# Mutating an antibody Fv against an ArsR/SmtB family transcription factor

The target is an ArsR/SmtB family transcription factor from Micrococcales: MSTEVTARTSVLRALADPVRARVVEELAAGPQPAGELARRVGVSAPTMSKHLRTLLAAGLVVDARGEGDARLRVFRLDGGPVEEVRTWLDRVQAGWDEQLAAYRRHVELRTTTGADG

The starting heavy (HC) and light (LC) chains, each numbered sequentially: VH: EVQLQESGPSLVKPSQTLSLTCSVTGDSIAINDWSWIRKFPGNKLEYMGYIFFTGEIDYHPSLKSRISITRDTSKNQYYLQLNSVTTEDTATYYCARDDEGYWGQGTSVTVSS VL: DIVLTQSPATLSVTPGDSVSLSCRASQSVGSYLHWYQQKSHESPRLLIKYTDELASGIPSRFSGSGSGTDFTLSINSVETEDFGMYFCQQDLRMPLTFGGGTKLEIK

Here is the predicted structure of the unmutated complex.
Amino acid sequence: MSTEVTARTSVLRALADPVRARVVEELAAGPQPAGELARRVGVSAPTMSKHLRTLLAAGLVVDARGEGDARLRVFRLDGGPVEEVRTWLDRVQAGWDEQLAAYRRHVELRTTTGADG
Amino acid sequence: EVQLQESGPSLVKPSQTLSLTCSVTGDSIAINDWSWIRKFPGNKLEYMGYIFFTGEIDYHPSLKSRISITRDTSKNQYYLQLNSVTTEDTATYYCARDDEGYWGQGTSVTVSS
Amino acid sequence: DIVLTQSPATLSVTPGDSVSLSCRASQSVGSYLHWYQQKSHESPRLLIKYTDELASGIPSRFSGSGSGTDFTLSINSVETEDFGMYFCQQDLRMPLTFGGGTKLEIK
């Protein structure tokens, strides 16, 4: 199993939790410290810390410095892992489109030539 | 193996500040979350405060005006200060790493004149 | 504050009995309910996290169930080392709270 498949699975698993999905949605609007995320999502600080660690481990979230206060740690989305999942889905879709196109050509060839393949 | 140990005075006079140290071995305090919890006579447990791995701190609302939790990552220690203590602060005090249930042995503190 | 009410306050059993301890929350805590054991002169020990996940090193005779506001810790075939205090704890909402405890004692 390739490293890309394993990384993709980790990202999908991390996103499958309702709290982590809400965190990703909140961070889509901009970086936030852990305490603010806990308040916005509506969970306790320890519960938010657990979910942030899972998102950090999956590479979906990275920590950074807060604007205007270098001592304030904030979290932001890393778009790379999401882009990798999206690209994989595009490849799957392209494969389906090619299979459909091949099927159409096969059907059209039989109907236009009268040959029984 | 993660170990936590509380240290500090066993007797504090009313109106003074209770200061406790948690010494951590087998783990880095900079990468985990840490808390202070106390157990009153009669077996009542109370979370006092929580420090995120980020350094952010969250305190129990009833203690917020007189509690301080800090850490020193170079010593791998974190600290509790509780100001203006009364006899109602008499308890066994524990430091803990919440996510896997690692607790110190506890230190008994009596507040009396 | 979310109040956790444990019942019964004391449970007297004979080794080998199977028992259930109750924890009820004043409002929903989802699955964010944990169970601790504390024996005399020891620190609390985590038994169950997130309602039903057995903590590391805890014997399989312990199990948890429930959701929302009603939770149960079960001990299948109580052993002599199981006697002591049991606390539930929630970490969904601040302030974090513990139940008042159930004392499991020998009959």

All structures, gains, losses and neutral effects here are computed, not measured.

## 1. LC D91E

Consider LC D91E, in CDR-L3. Relative to the starting design, predicted affinity is raised. The aspartate hydrogen-bonds through its backbone to target S44 and T47. Glutamate keeps these bonds and, being one methylene longer, also rests against target K50 and forms a salt bridge with it. That reach plausibly outweighs the loss of LC Y32's hydrogen bond to target H51. This mutant becomes the running best.

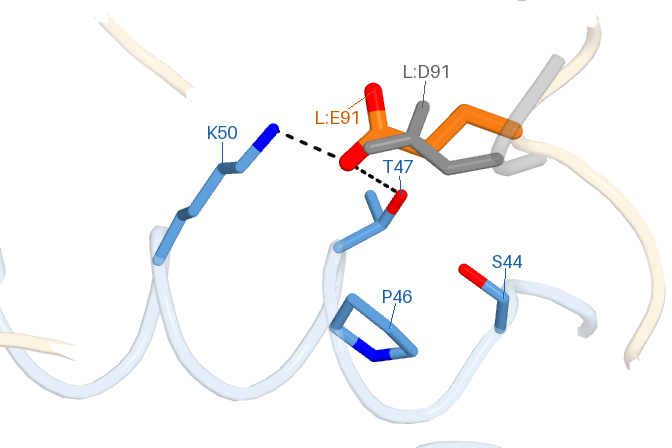
LC D91E with target S44, P46, T47 and K50; old side chains are gray, new ones orange and target residues blue. Each close-up shows one of several predicted models, with close polar atoms joined by dashes; the description keeps to bonds found in a majority of the models.

## 2. HC D33G, HC F53Y and LC L96A

If you make HC D33G, HC F53Y and LC L96A, predicted binding stays about level. In CDR-H1, glycine gives up D33's hydrogen bond to target S49 and salt bridge with R53, while LC A96 loses hold of target P46. In CDR-H2, tyrosine keeps the ring against target L56 and F75 and adds a hydrogen bond to D63. HC Y50 also bonds to target S49, so gains may offset losses. The running best is unchanged.

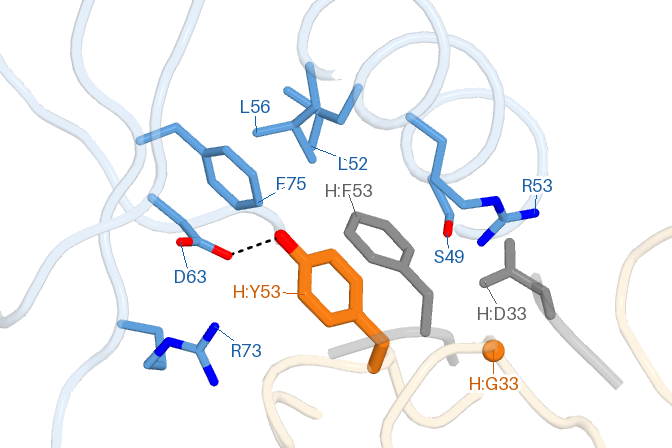
HC F53Y and D33G with target S49, R53, L56, D63 and F75.

## 3. HC F53V and LC L92E

Taken together, HC F53V and LC L92E appear to disfavor binding strongly in the prediction. No reliable complex emerges. Previously, HC F53 lay against target S49, R53, L56 and F75, and LC L92 shared a backbone hydrogen bond with target S44. Valine may be too small for that broad patch, but the two effects cannot be separated.

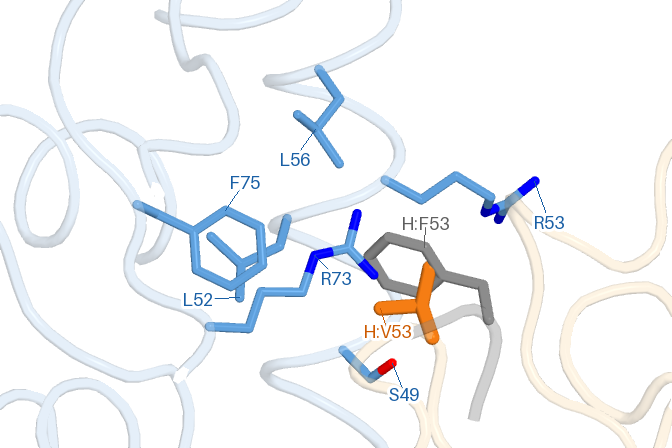
HC F53V with target S49, R53, L56 and F75.

## 4. HC N32E

Introduced into the running best, HC N32E is a neutral change for predicted binding. The CDR-H1 hydrogen bond to target R53 becomes a salt bridge, but HC D99 loses its own bridge to that arginine. One acid seems simply to replace another, and the mutation is not kept.

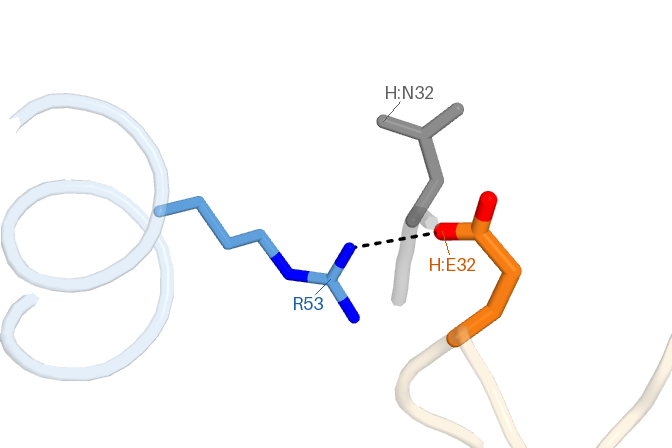
HC N32E with target R53.

## 5. HC D33N

Consider HC D33N. Relative to the running best, predicted affinity is sharply lowered. Asparagine preserves the hydrogen bond to target S49 but, lacking charge, loses the salt bridge with R53. Charge probably matters here, though mutant 2 tolerated glycine alongside other mutations. An amide may fit poorly, or that mutant's new contacts may have compensated.

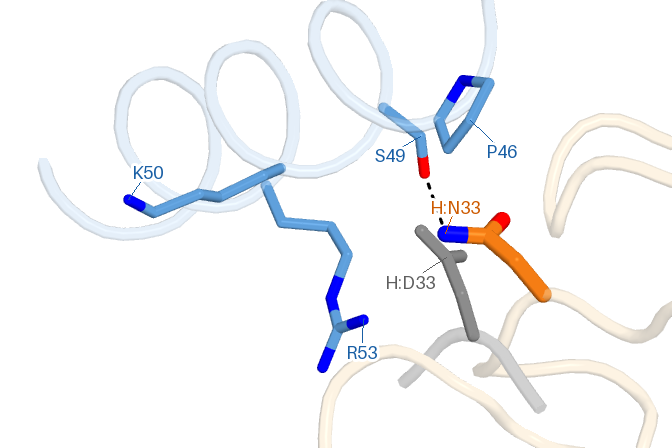
HC D33N with target P46, S49, K50 and R53.

## 6. HC I31L, D33E and T54M

If you make HC I31L, D33E and T54M, predicted binding goes down steeply. The model cannot place this mutant with confidence. In the running best, HC I31 only grazes target R53, HC D33 engages target S49 and R53, and HC T54 rests on target R73 and F75. Longer side chains at 33 and 54 could crowd these sites, but no single cause is established.

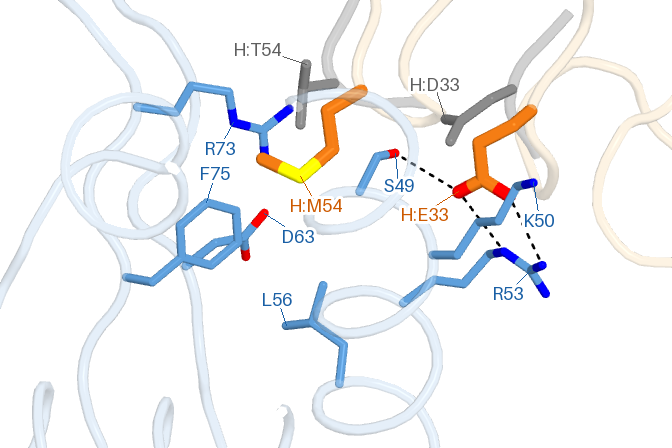
HC T54M and D33E with target S49, R53, R73 and F75.

## 7. HC F53V, LC Y32I and LC L96P

As a set, HC F53V, LC Y32I and LC L96P appear to disfavor modelled binding heavily. HC V53 keeps no stable contact with the patch that phenylalanine covered. In CDR-L1, isoleucine merely brushes target T47, where tyrosine packed. LC P96 still meets target P46 and adds S44. Removing both aromatic rings is a likely cause, although neither loss is isolated.

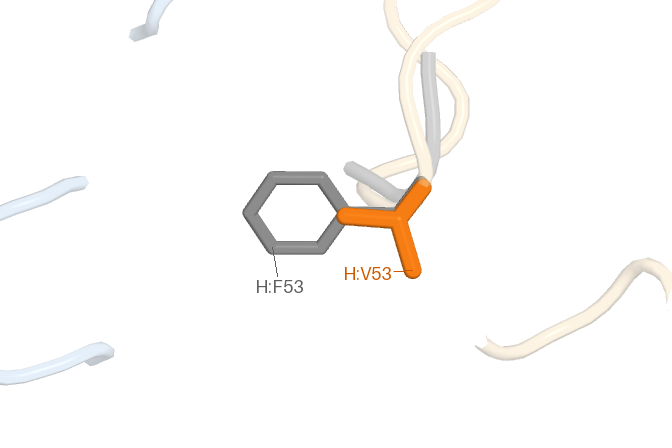
HC F53V, with the old binder laid onto the new pose and no target residue near enough to draw.

## 8. HC T54S, LC Y32H and LC L96N

Introduced together, HC T54S, LC Y32H and LC L96N are a setback for predicted binding. HC S54 still touches target R73 and F75, but LC H32 only skims target T47 and H51. LC N96 retains target P46 and adds a hydrogen bond to S44. That bond may not repay the thinner packing, and the running best stands.

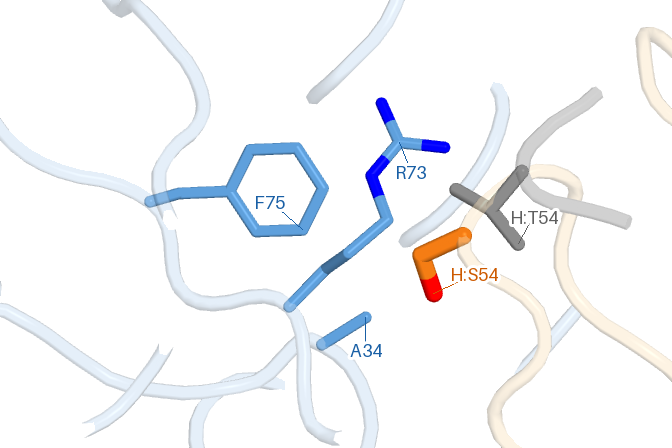
HC T54S with target A34, R73 and F75.

## 9. HC D58E and LC L92E

Consider HC D58E with LC L92E. Relative to the running best, predicted affinity is raised. The contacts do not explain why. Neither acid at HC 58, in CDR-H2, steadily touches the target, and LC E92 loses the backbone bond to target S44. LC E91 gains packing on target T47, but LC R93 and M94 lose contacts with target G42 and S44. Both mutations are carried forward. Since L92E is tolerated here, suspicion in mutant 3 shifts toward HC F53V.

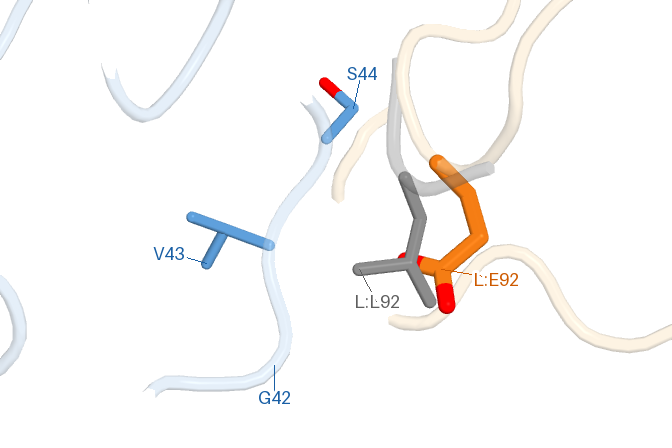
LC L92E with target G42, V43 and S44.

## 10. HC F52G, F53D and D99G

If you make HC F52G, F53D and D99G, predicted binding plunges. No trustworthy bound structure results. HC F52 had covered target A45, P46 and S49; HC F53 had spanned a patch including target L52, L56 and F75; and HC D99, in CDR-H3, had contacted target K50 and paired with R53. Stripping both rings and placing a charge against nonpolar surface probably removes too much support.

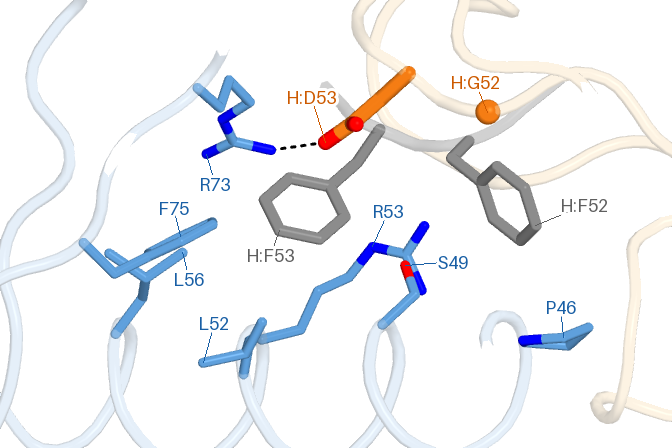
HC F53D and F52G with target P46, S49, L52, R53, L56 and F75.

## 11. HC I31V, HC F53L and LC Y50F

Taken together, HC I31V, HC F53L and LC Y50F appear to disfavor predicted binding severely. The binding arrangement becomes too uncertain to read. HC I31 and LC Y50, in CDR-L2, had only light contact with target R53 and K50, respectively. The well-packed HC F53 is therefore the likeliest source, hinting that leucine cannot substitute for a flat ring.

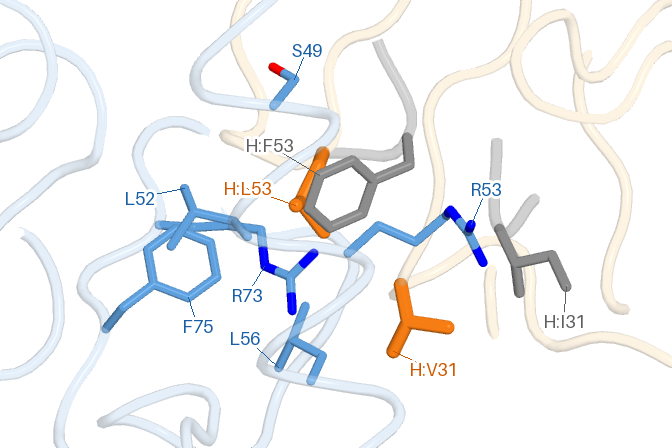
HC F53L and I31V with target L52, R53, L56 and F75.

## 12. HC D99Y

Introduced into the running best, HC D99Y is a setback for predicted binding. Aspartate lay against target K50 and formed a salt bridge with R53, whereas tyrosine hardly reaches the arginine. HC D98 and LC Y50 pick up interactions with target K50, apparently without compensating. This basic patch seems to prefer the acid, so D99 stays.

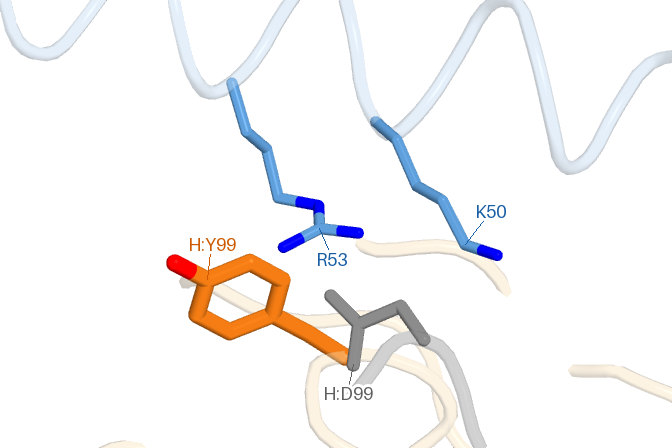
HC D99Y with target K50 and R53.

## 13. HC E56D and LC M94N

Consider HC E56D with LC M94N. Relative to the running best, predicted affinity is lowered. In CDR-H2, the shorter aspartate loses glutamate's faint contact with target A34. In CDR-L3, asparagine only brushes target A45 and P46, where methionine packed against the proline. Either shortening could be responsible, and the pair is dropped.

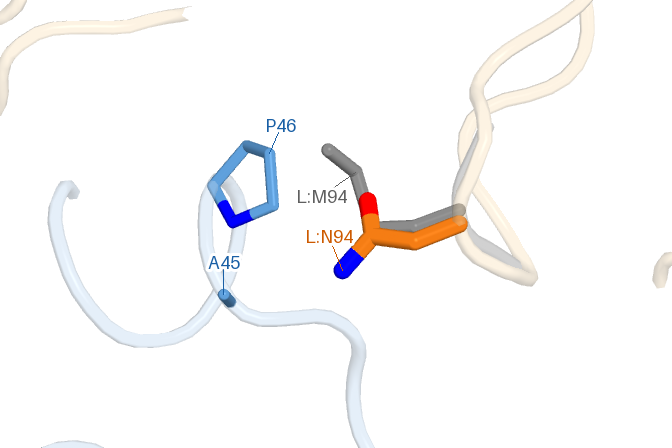
LC M94N with target A45 and P46.

## 14. LC E92L, R93K and M94N

If you make LC E92L, R93K and M94N, predicted binding goes up. The returning leucine restores the backbone bond to target S44. LC K93 hydrogen-bonds to the backbone of target G42, whereas arginine only grazed S44. LC N94 gives up methionine's packing on target P46. The binder also shifts, bringing HC Y50 onto target A45 and HC F52 onto A34. A better fit along the target's G42–S44 loop may explain the gain, though no mutation earns individual credit. This mutant becomes the running best.

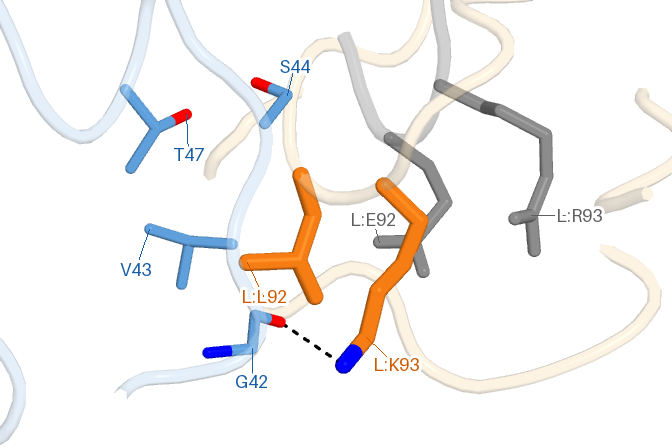
LC E92L and R93K with target G42, V43, S44 and T47.

## 15. HC T54S

Taken on its own, HC T54S appears to disfavor predicted binding strongly. Serine still contacts target R73 and F75, so the local contacts do not explain so large a drop. However, HC Y50 leaves target A45, HC F52 leaves A34, and HC I31 loses its backbone bond to R53. Threonine's methyl group may help seat CDR-H2, consistent with the milder loss in mutant 8. T54 is retained.

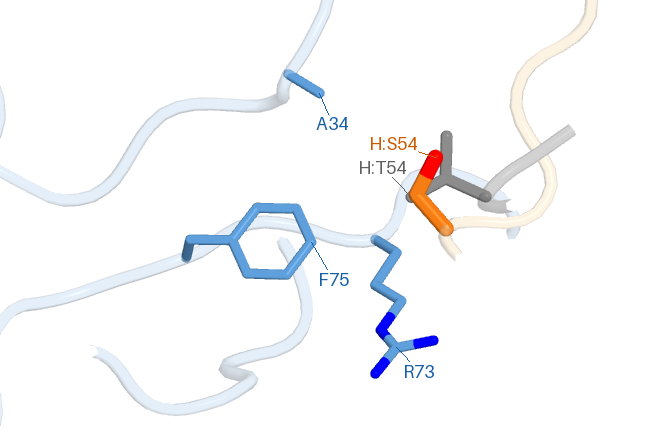
HC T54S with target A34, R73 and F75.

## The final design

Mutant 14 is the best overall: VH: EVQLQESGPSLVKPSQTLSLTCSVTGDSIAINDWSWIRKFPGNKLEYMGYIFFTGEIEYHPSLKSRISITRDTSKNQYYLQLNSVTTEDTATYYCARDDEGYWGQGTSVTVSS VL: DIVLTQSPATLSVTPGDSVSLSCRASQSVGSYLHWYQQKSHESPRLLIKYTDELASGIPSRFSGSGSGTDFTLSINSVETEDFGMYFCQQELKNPLTFGGGTKLEIK

It carries HC D58E and LC D91E, R93K and M94N. Its predicted binding is far better than the starting design's, with moderate confidence in the modelled interface.

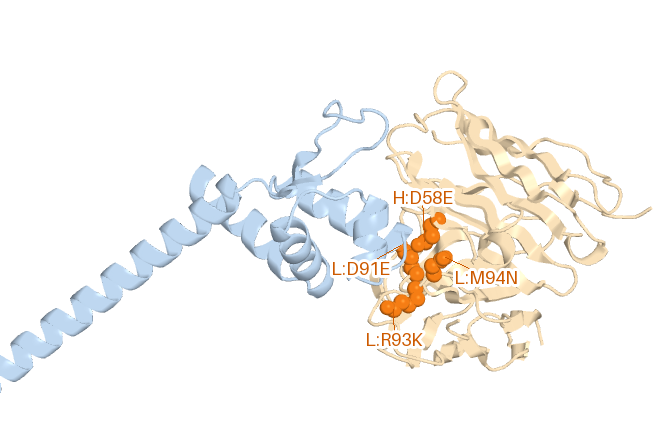
The final complex, with the target pale blue, the binder pale orange and side chains that differ from the start as orange spheres.

## What this target wants

The predictions favor an aromatic CDR-H2. HC Y50 and F52 cover the target helix around A45, while HC F53 meets target R53, R73 and F75. Tyrosine is tolerated at HC 53 in one combination, but every mutant with valine, leucine or aspartate there fares far worse. HC 54 favors threonine over serine. In the final model, glutamates at HC 56 and 58 bond to exposed target backbone at A34, G35 and A45.

Around target K50 and R53, the predictions favor well-placed acids: glutamate at LC 91 and aspartate at HC 33 and 99, although the final model shows a salt bridge only from HC D33. Another acid at HC 32 adds nothing.

On the light chain, they favor keeping Y32 against target T47 and H51, with L92 and K93 bonding to the backbone of target S44 and G42. The main things to avoid are removing interface rings, trimming HC T54, and replacing HC D33 with asparagine or HC D99 with tyrosine.